Side-chain chemistry of a minibinder against a DUF86 domain-containing protein

This site on a bacterial DUF86 domain-containing protein mixes two kinds of surface. Its helices expose leucines, a phenylalanine and a shallow stretch of glycine and alanine, close beside acidic and basic side chains. A binder must cover the nonpolar surface without stripping water from charges that it cannot pair.

Target sequence: MPPELGDRDRALVLDMILAAEDALGFVAGFDVKTFAGSKLHQNAATIRSIEVVGEAAGRLSPECRQAHDDVQWSEIIGMRHRLIHGYDKVSLDLVWQVLQEDLPDLLQALRRIHIA

The starting binder has 70 residues in three helices: MKSKREKVIEKIAEIAGEEEAKELVEILAELAEKIDKYLEENPEPTKEEFMKFVDEIFDKSREIRRKRLL

Modelled complex:
Amino acid sequence: MPPELGDRDRALVLDMILAAEDALGFVAGFDVKTFAGSKLHQNAATIRSIEVVGEAAGRLSPECRQAHDDVQWSEIIGMRHRLIHGYDKVSLDLVWQVLQEDLPDLLQALRRIHIA
Amino acid sequence: MKSKREKVIEKIAEIAGEEEAKELVEILAELAEKIDKYLEENPEPTKEEFMKFVDEIFDKSREIRRKRLL
């Protein structure tokens, strides 16, 4: 039986699920060329959602992160740092890769945590 | 007819079970469609105009999805 989440961790996991779904909704059906050509999707909407995911991951208790160590929490938190600190040359290809590979995997894991 | 967007969303949602996957696909497809329609009607919005639209539709969608997860 998986360990029970505290109320704060449960709320953070829910916030992450909703924000990840928001980000995926912005790019649903896009290819990288369409995404690269739409600065409004890139900068205003998608990055905002990804920042929420990374911030919430950093606020999870160490106990929650240790109990679900199949999630690469440091990678998720590190992506937030790049976006928050405004790297001059943050690659759109990196953001796109996060949307297509990391967020779907994370969403799957978060739903498992939420159900438990 | 399923769009490319729906196929991508279905791949992401296949883990959540069949009924929740259908709901997620419908919700995300509706968001994508609303954005496309907005840009068709407003082909050159200012950054402020687009952000206001995005905040409005995503806040509403997030409220619906929150209720389903509680």
């Amino acid at each position: 039986m998986p360990p029970e989440l505290g109320d704060r961790d449960r709320a953070l996991v829910l916030d992450m699920i909703l924000a990840a779904e928001d980000a995926l909704g912005f790019v649903a059906g896009f290819d990288v060329k369409t995404f690269a050509g739409s600065k409004l999707h890139q900068n205003a909407a998608t990055i905002r959602s990804i920042e929420v995911v990374g911030e919430a991951a950093g606020r999870l208790s160490p106990e929650c992160r240790q109990a679900h160590d199949d999630v690469q929490w440091s990678e998720i938190i590190g992506m937030r740092h790049r976006l928050i600190h405004g790297y001059d040359k943050v690659s759109l290809d990196l953001v796109w890769q996060v949307l297509q590979e990391d967020l779907p995997d994370l969403l799957q894991a978060l739903r498992r945590i939420h159900i438990a | 007819m399923k769009s490319k967007r729906e196929k991508v969303i279905e791949k992401i949602a296949e883990i959540a079970g069949e009924e929740e996957a259908k709901e997620l696909v419908e919700i995300l497809a509706e968001l994508a469609e609303k954005i496309d329609k907005y840009l068709e009607e407003n082909p050159e919005p200012t950054k402020e105009e687009f952000m206001k639209f995005v905040d409005e539709i995503f806040d509403k969608s997030r409220e619906i999805r929150r209720k389903r997860l509680l």

All structures and effects on binding described here are computed rather than measured. Each variant is built on the current lead and compared with it, and substitutions always refer to the binder.

1. E20R is expected to enhance affinity. This helix 2 position trades a salt bridge with target R111 for one with target E21. The pose shifts, bringing binder I12 against target G25 and A28, so the benefit may come from both charge pairing and packing. The variant becomes the current lead.

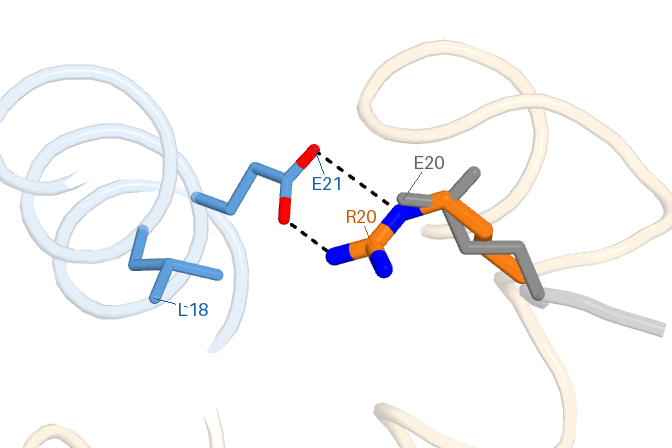
E20R near target L18 and E21, with the old side chain gray, the new one orange and target residues blue. Here and below, any dashes link polar atoms that lie close in one sampled model; only those that persist from model to model count as bonds in the text.

2. R66Y is expected to reduce affinity sharply and is discarded. The helix 3 arginine lies against target L14 and pairs with target D15. Tyrosine cannot supply that charge, a plausible cause of the loss, although the variant cannot be placed reliably on the target.

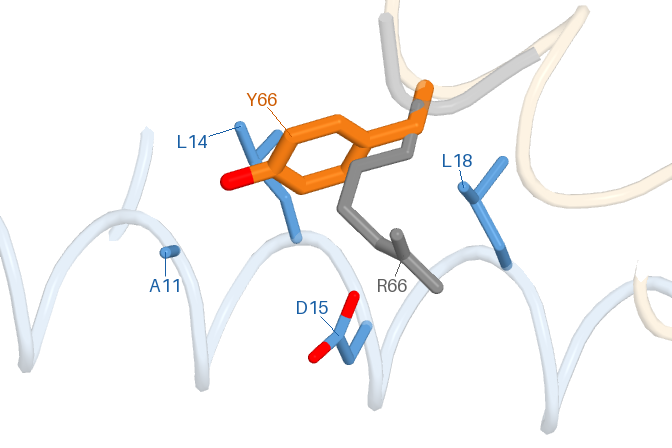
R66Y with target A11, L14, D15 and L18.

3. K11R+A16E+L28F+K47E is expected to enhance affinity. Binder R11 and E16 form new salt bridges with target D105 and R111, respectively, although E16 also lies near the like charge of target E21. Binder F28 keeps contact with target G25 and exchanges target F26 for D22, while binder E47 hydrogen-bonds to target N43. No single substitution can be credited, and all four enter the current lead.

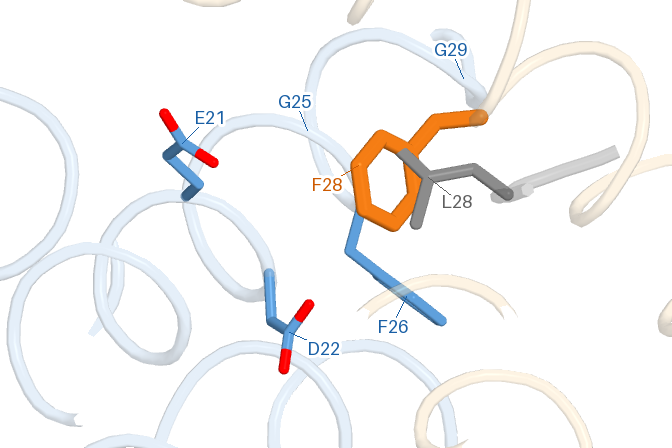
L28F with target E21, D22, G25, F26 and G29.

4. With I12F+F50K, predicted affinity is essentially unchanged. Binder F12 adds target G25 to the existing contact with target L24, whereas binder K50 only grazes target L40, where phenylalanine covered both L40 and A44. A gain and a loss may cancel in the shifted pose. The current lead stands.

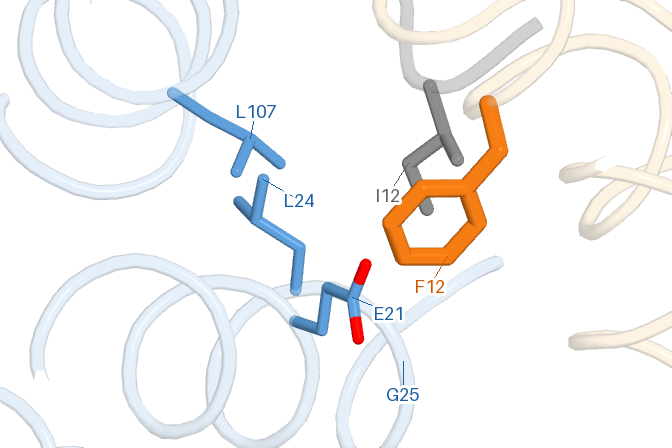
I12F with target E21, L24, G25 and L107.

5. F50K alone is expected to reduce affinity and is not kept. Lysine rests on target L40 but loses target A44, probably covering this nonpolar patch less well than the ring. The comparison suggests that I12F offsets this cost in variant 4.

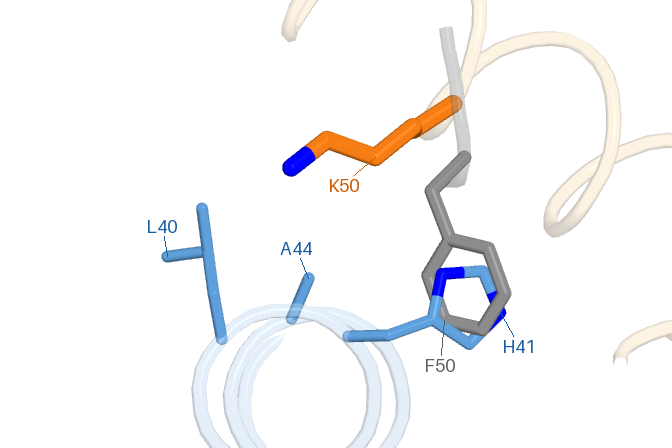
F50K with target L40, H41 and A44.

6. For R5M+A32I+I35Y+F58R, a large reduction in affinity is expected. Binder M5 loses the arginine's hydrogen bonds to the target backbone at A28 and F30. Binder R58 hydrogen-bonds to target S49 but gives up aromatic packing against target F26. Either loss could matter, but the other substitutions and a shifted pose obscure the cause. None is retained.

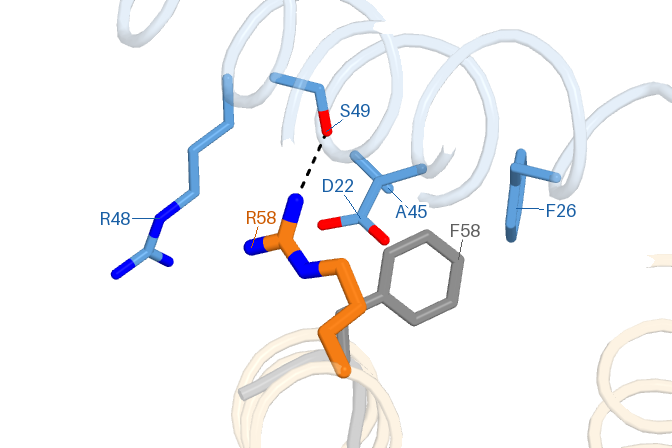
F58R with target D22, F26, R48 and S49.

7. I12M+D36Y is expected to reduce affinity, leaving the current lead in place. Methionine keeps target L24 and adds G25, while binder position 36 stays at the fringe of the interface. These contacts do not explain the loss.

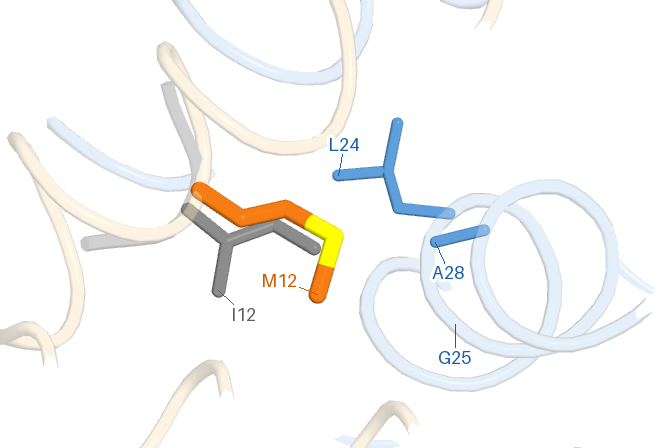
I12M with target L24, G25 and A28.

8. V25L+F28R lowers predicted affinity and is set aside. Binder position 25 hardly reaches target A28 with either side chain. Binder R28 loses the ring's contact with target D22 and lies over target G25, F26 and G29, a surface that probably compensates its charge poorly.

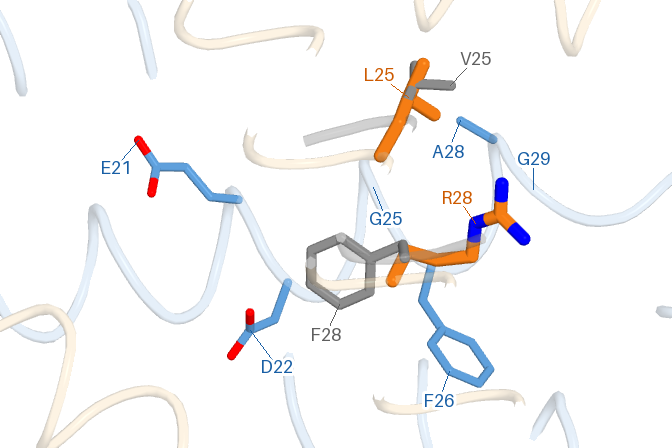
V25L+F28R with target D22, G25, F26, A28 and G29.

9. R5V+F50W is expected to reduce affinity. Tryptophan extends the packing to target F26 and H41, but valine cannot replace the arginine's hydrogen bonds to the target backbone at A28 and F30. That loss may outweigh the added packing, or the larger ring may carry its own cost. Neither is adopted.

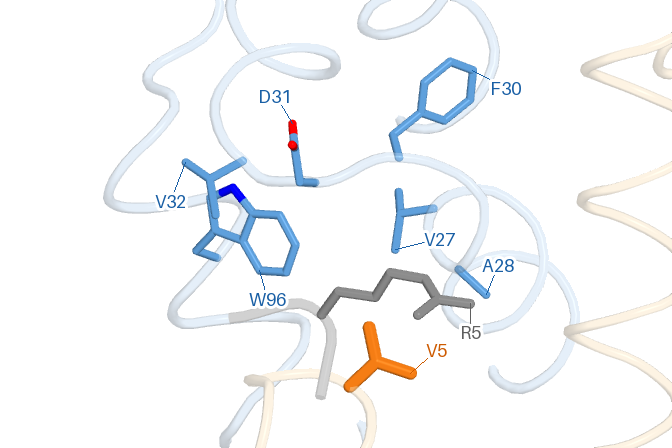
R5V with target A28, F30, D31 and W96.

10. With F28I, affinity is expected to fall, so phenylalanine stays. Isoleucine touches target G25 and F26 instead of D22 and G25, and binder I9 and I12 lose contacts. Hydrophobicity alone seems insufficient, and a flat ring may fit better over the glycine.

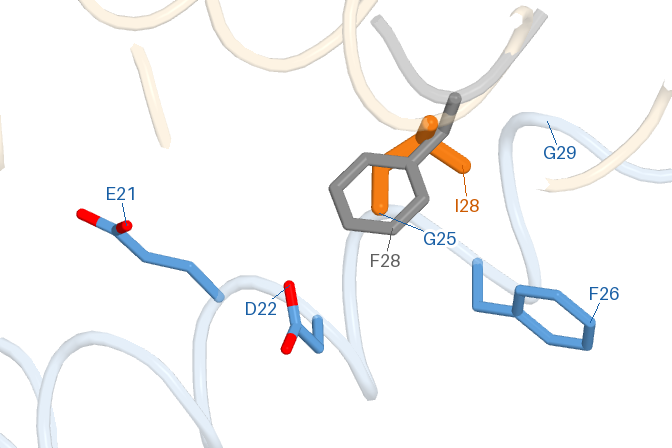
F28I with target D22, G25 and F26.

11. E16S+F28N is expected to reduce affinity and is dropped. Serine hydrogen-bonds to target E21 but forfeits the salt bridge with target R111 and packing against target L107. Asparagine places a small polar group over target G25 and F26. Both changes plausibly contribute.

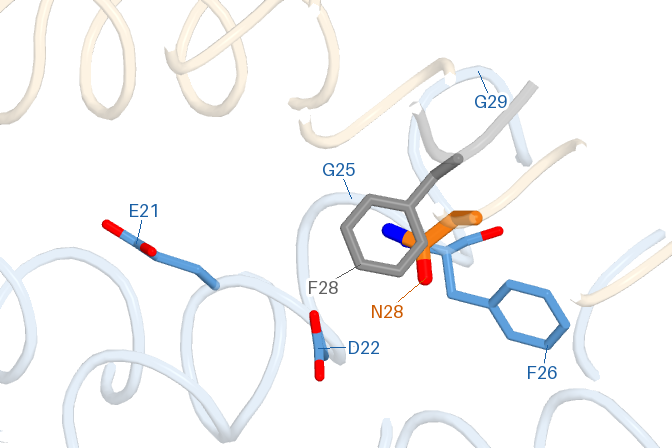
F28N with target D22, G25 and F26.

12. I12V+F50M brings a steep fall in predicted affinity and is not carried forward. The shorter valine loses target L24 and finds no stable partner, while methionine keeps target L40 but exchanges A44 for K39. The pose moves, perhaps because two separate nonpolar contacts are disturbed together.

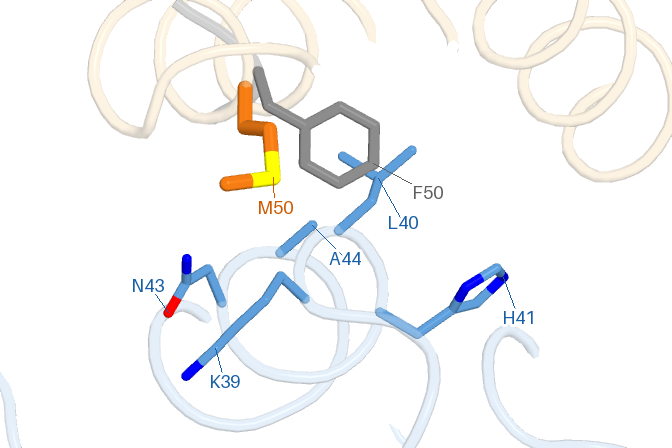
F50M with target K39, L40 and A44.

13. I12F+V25G is expected to enhance affinity. Where isoleucine meets only target L24, phenylalanine spans target E21, L24, G25 and L107. The new binder glycine makes no lasting contact but may allow room for the shifted pose, in which binder K4 hydrogen-bonds to the target backbone and binder R5 releases target A28. A benefit from the ring agrees with variants 4 and 5, though the glycine's share is unresolved. Both join the current lead.

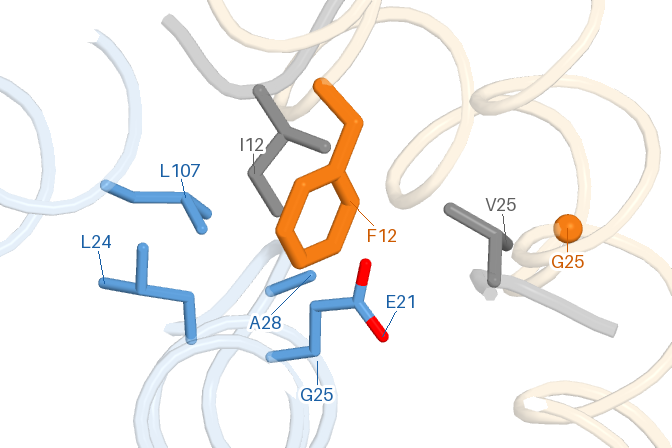
I12F+V25G with target E21, L24, G25, A28 and L107.

14. For E16D+F50K+M51L+L70Q, enhanced affinity is expected. The shorter aspartate keeps the salt bridge with target R111 while withdrawing from target E21, which may ease repulsion. Binder K50 loses target F26, but binder L51 moves onto target L40 and binder V54 now covers both, possibly making lysine more tolerable than in variant 5. Binder position 70 stays against target L14. The four are carried forward together, their separate effects unknown.

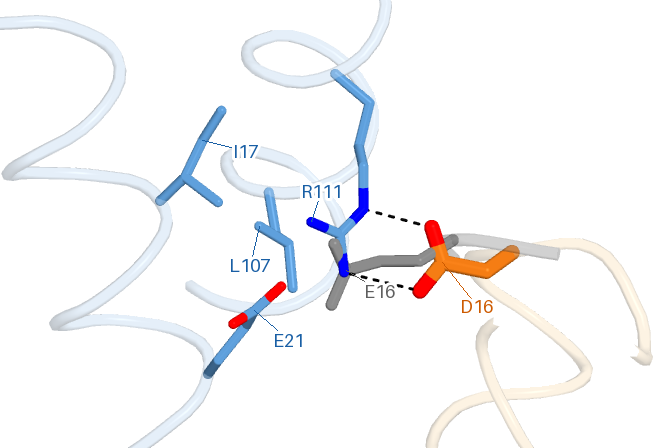
E16D with target I17, E21, L107 and R111.

15. R11I+D55G+F58I+R66V is expected to reduce affinity, and the current lead is retained. Binder positions 55 and 66 lose their salt bridges with target R48 and D15, respectively, while the new isoleucines give up target P104 and D22. Lost charge pairing is a likely contributor, consistent with variant 2.

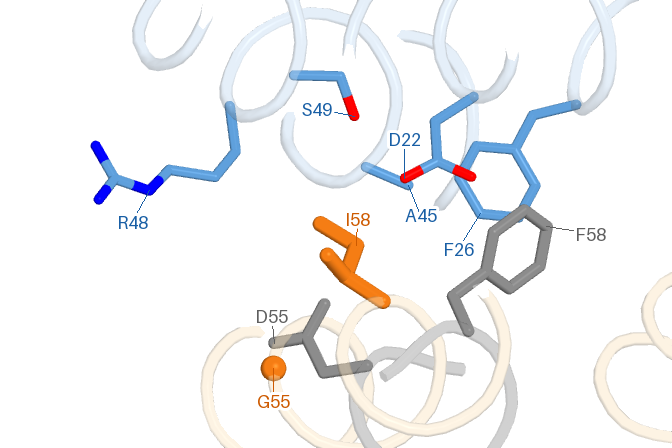
D55G+F58I with target D22, F26 and R48.

16. K7I+D59W is expected to leave affinity about the same and is not adopted. Binder position 7 moves from target G29 to A28, and tryptophan loses the aspartate's salt bridge with target R48 without finding another partner. That bridge may be dispensable because binder D55 pairs with the same arginine.

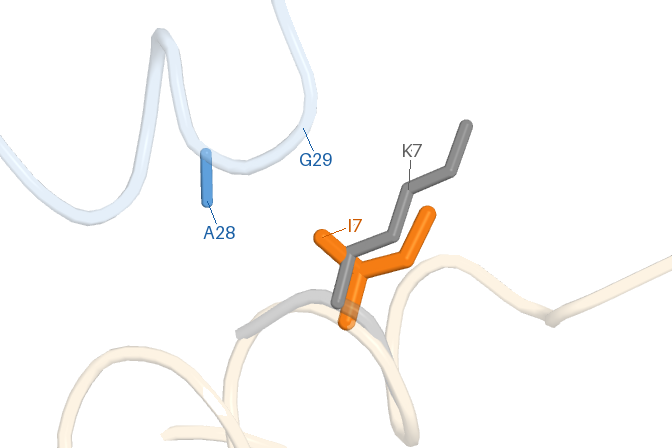
K7I with target A28 and G29.

The best design overall is variant 14, whose predicted affinity is far above that of the starting binder. It carries K11R+I12F+A16D+E20R+V25G+L28F+K47E+F50K+M51L+L70Q.

Final sequence: MKSKREKVIERFAEIDGEERAKELGEIFAELAEKIDKYLEENPEPTEEEKLKFVDEIFDKSREIRRKRLQ

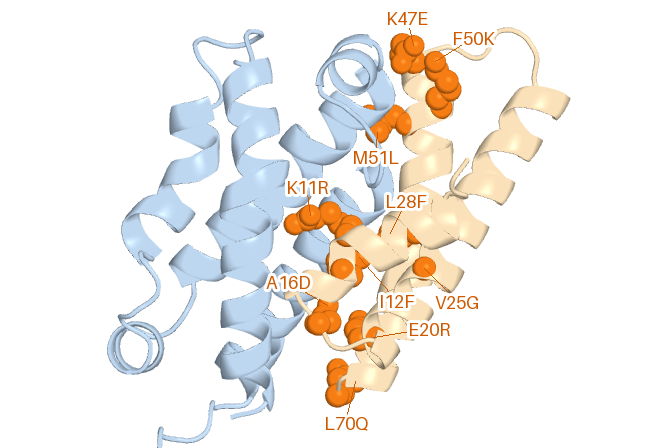
The final complex, with the target pale blue, the binder pale orange and side chains that differ from the start as orange spheres.

The predictions favor an aromatic center surrounded by matched charges. Phenylalanines at binder positions 12 and 28 cover the shallow surface around target G25, and binder F58 lies against target D22 and F26. Around them, the favored arrangement has arginine at binder position 20 facing target E21, a short acid at 16 facing target R111, and an acid at 55 facing target R48. Binder R62, R65 and R66 follow the acidic stripe of target D15, E21 and D22. Binder K4 donates hydrogen bonds to the target backbone, while binder L51 and V54 give target L40 nonpolar cover.

The predictions disfavor replacing binder R66 with a neutral residue, giving up the ring at 28, or putting lysine at 50 without compensating packing. Variants that shrink binder position 12, remove the acid at 16 or replace the ring at 58 also fare poorly, although that evidence comes only from combined substitutions.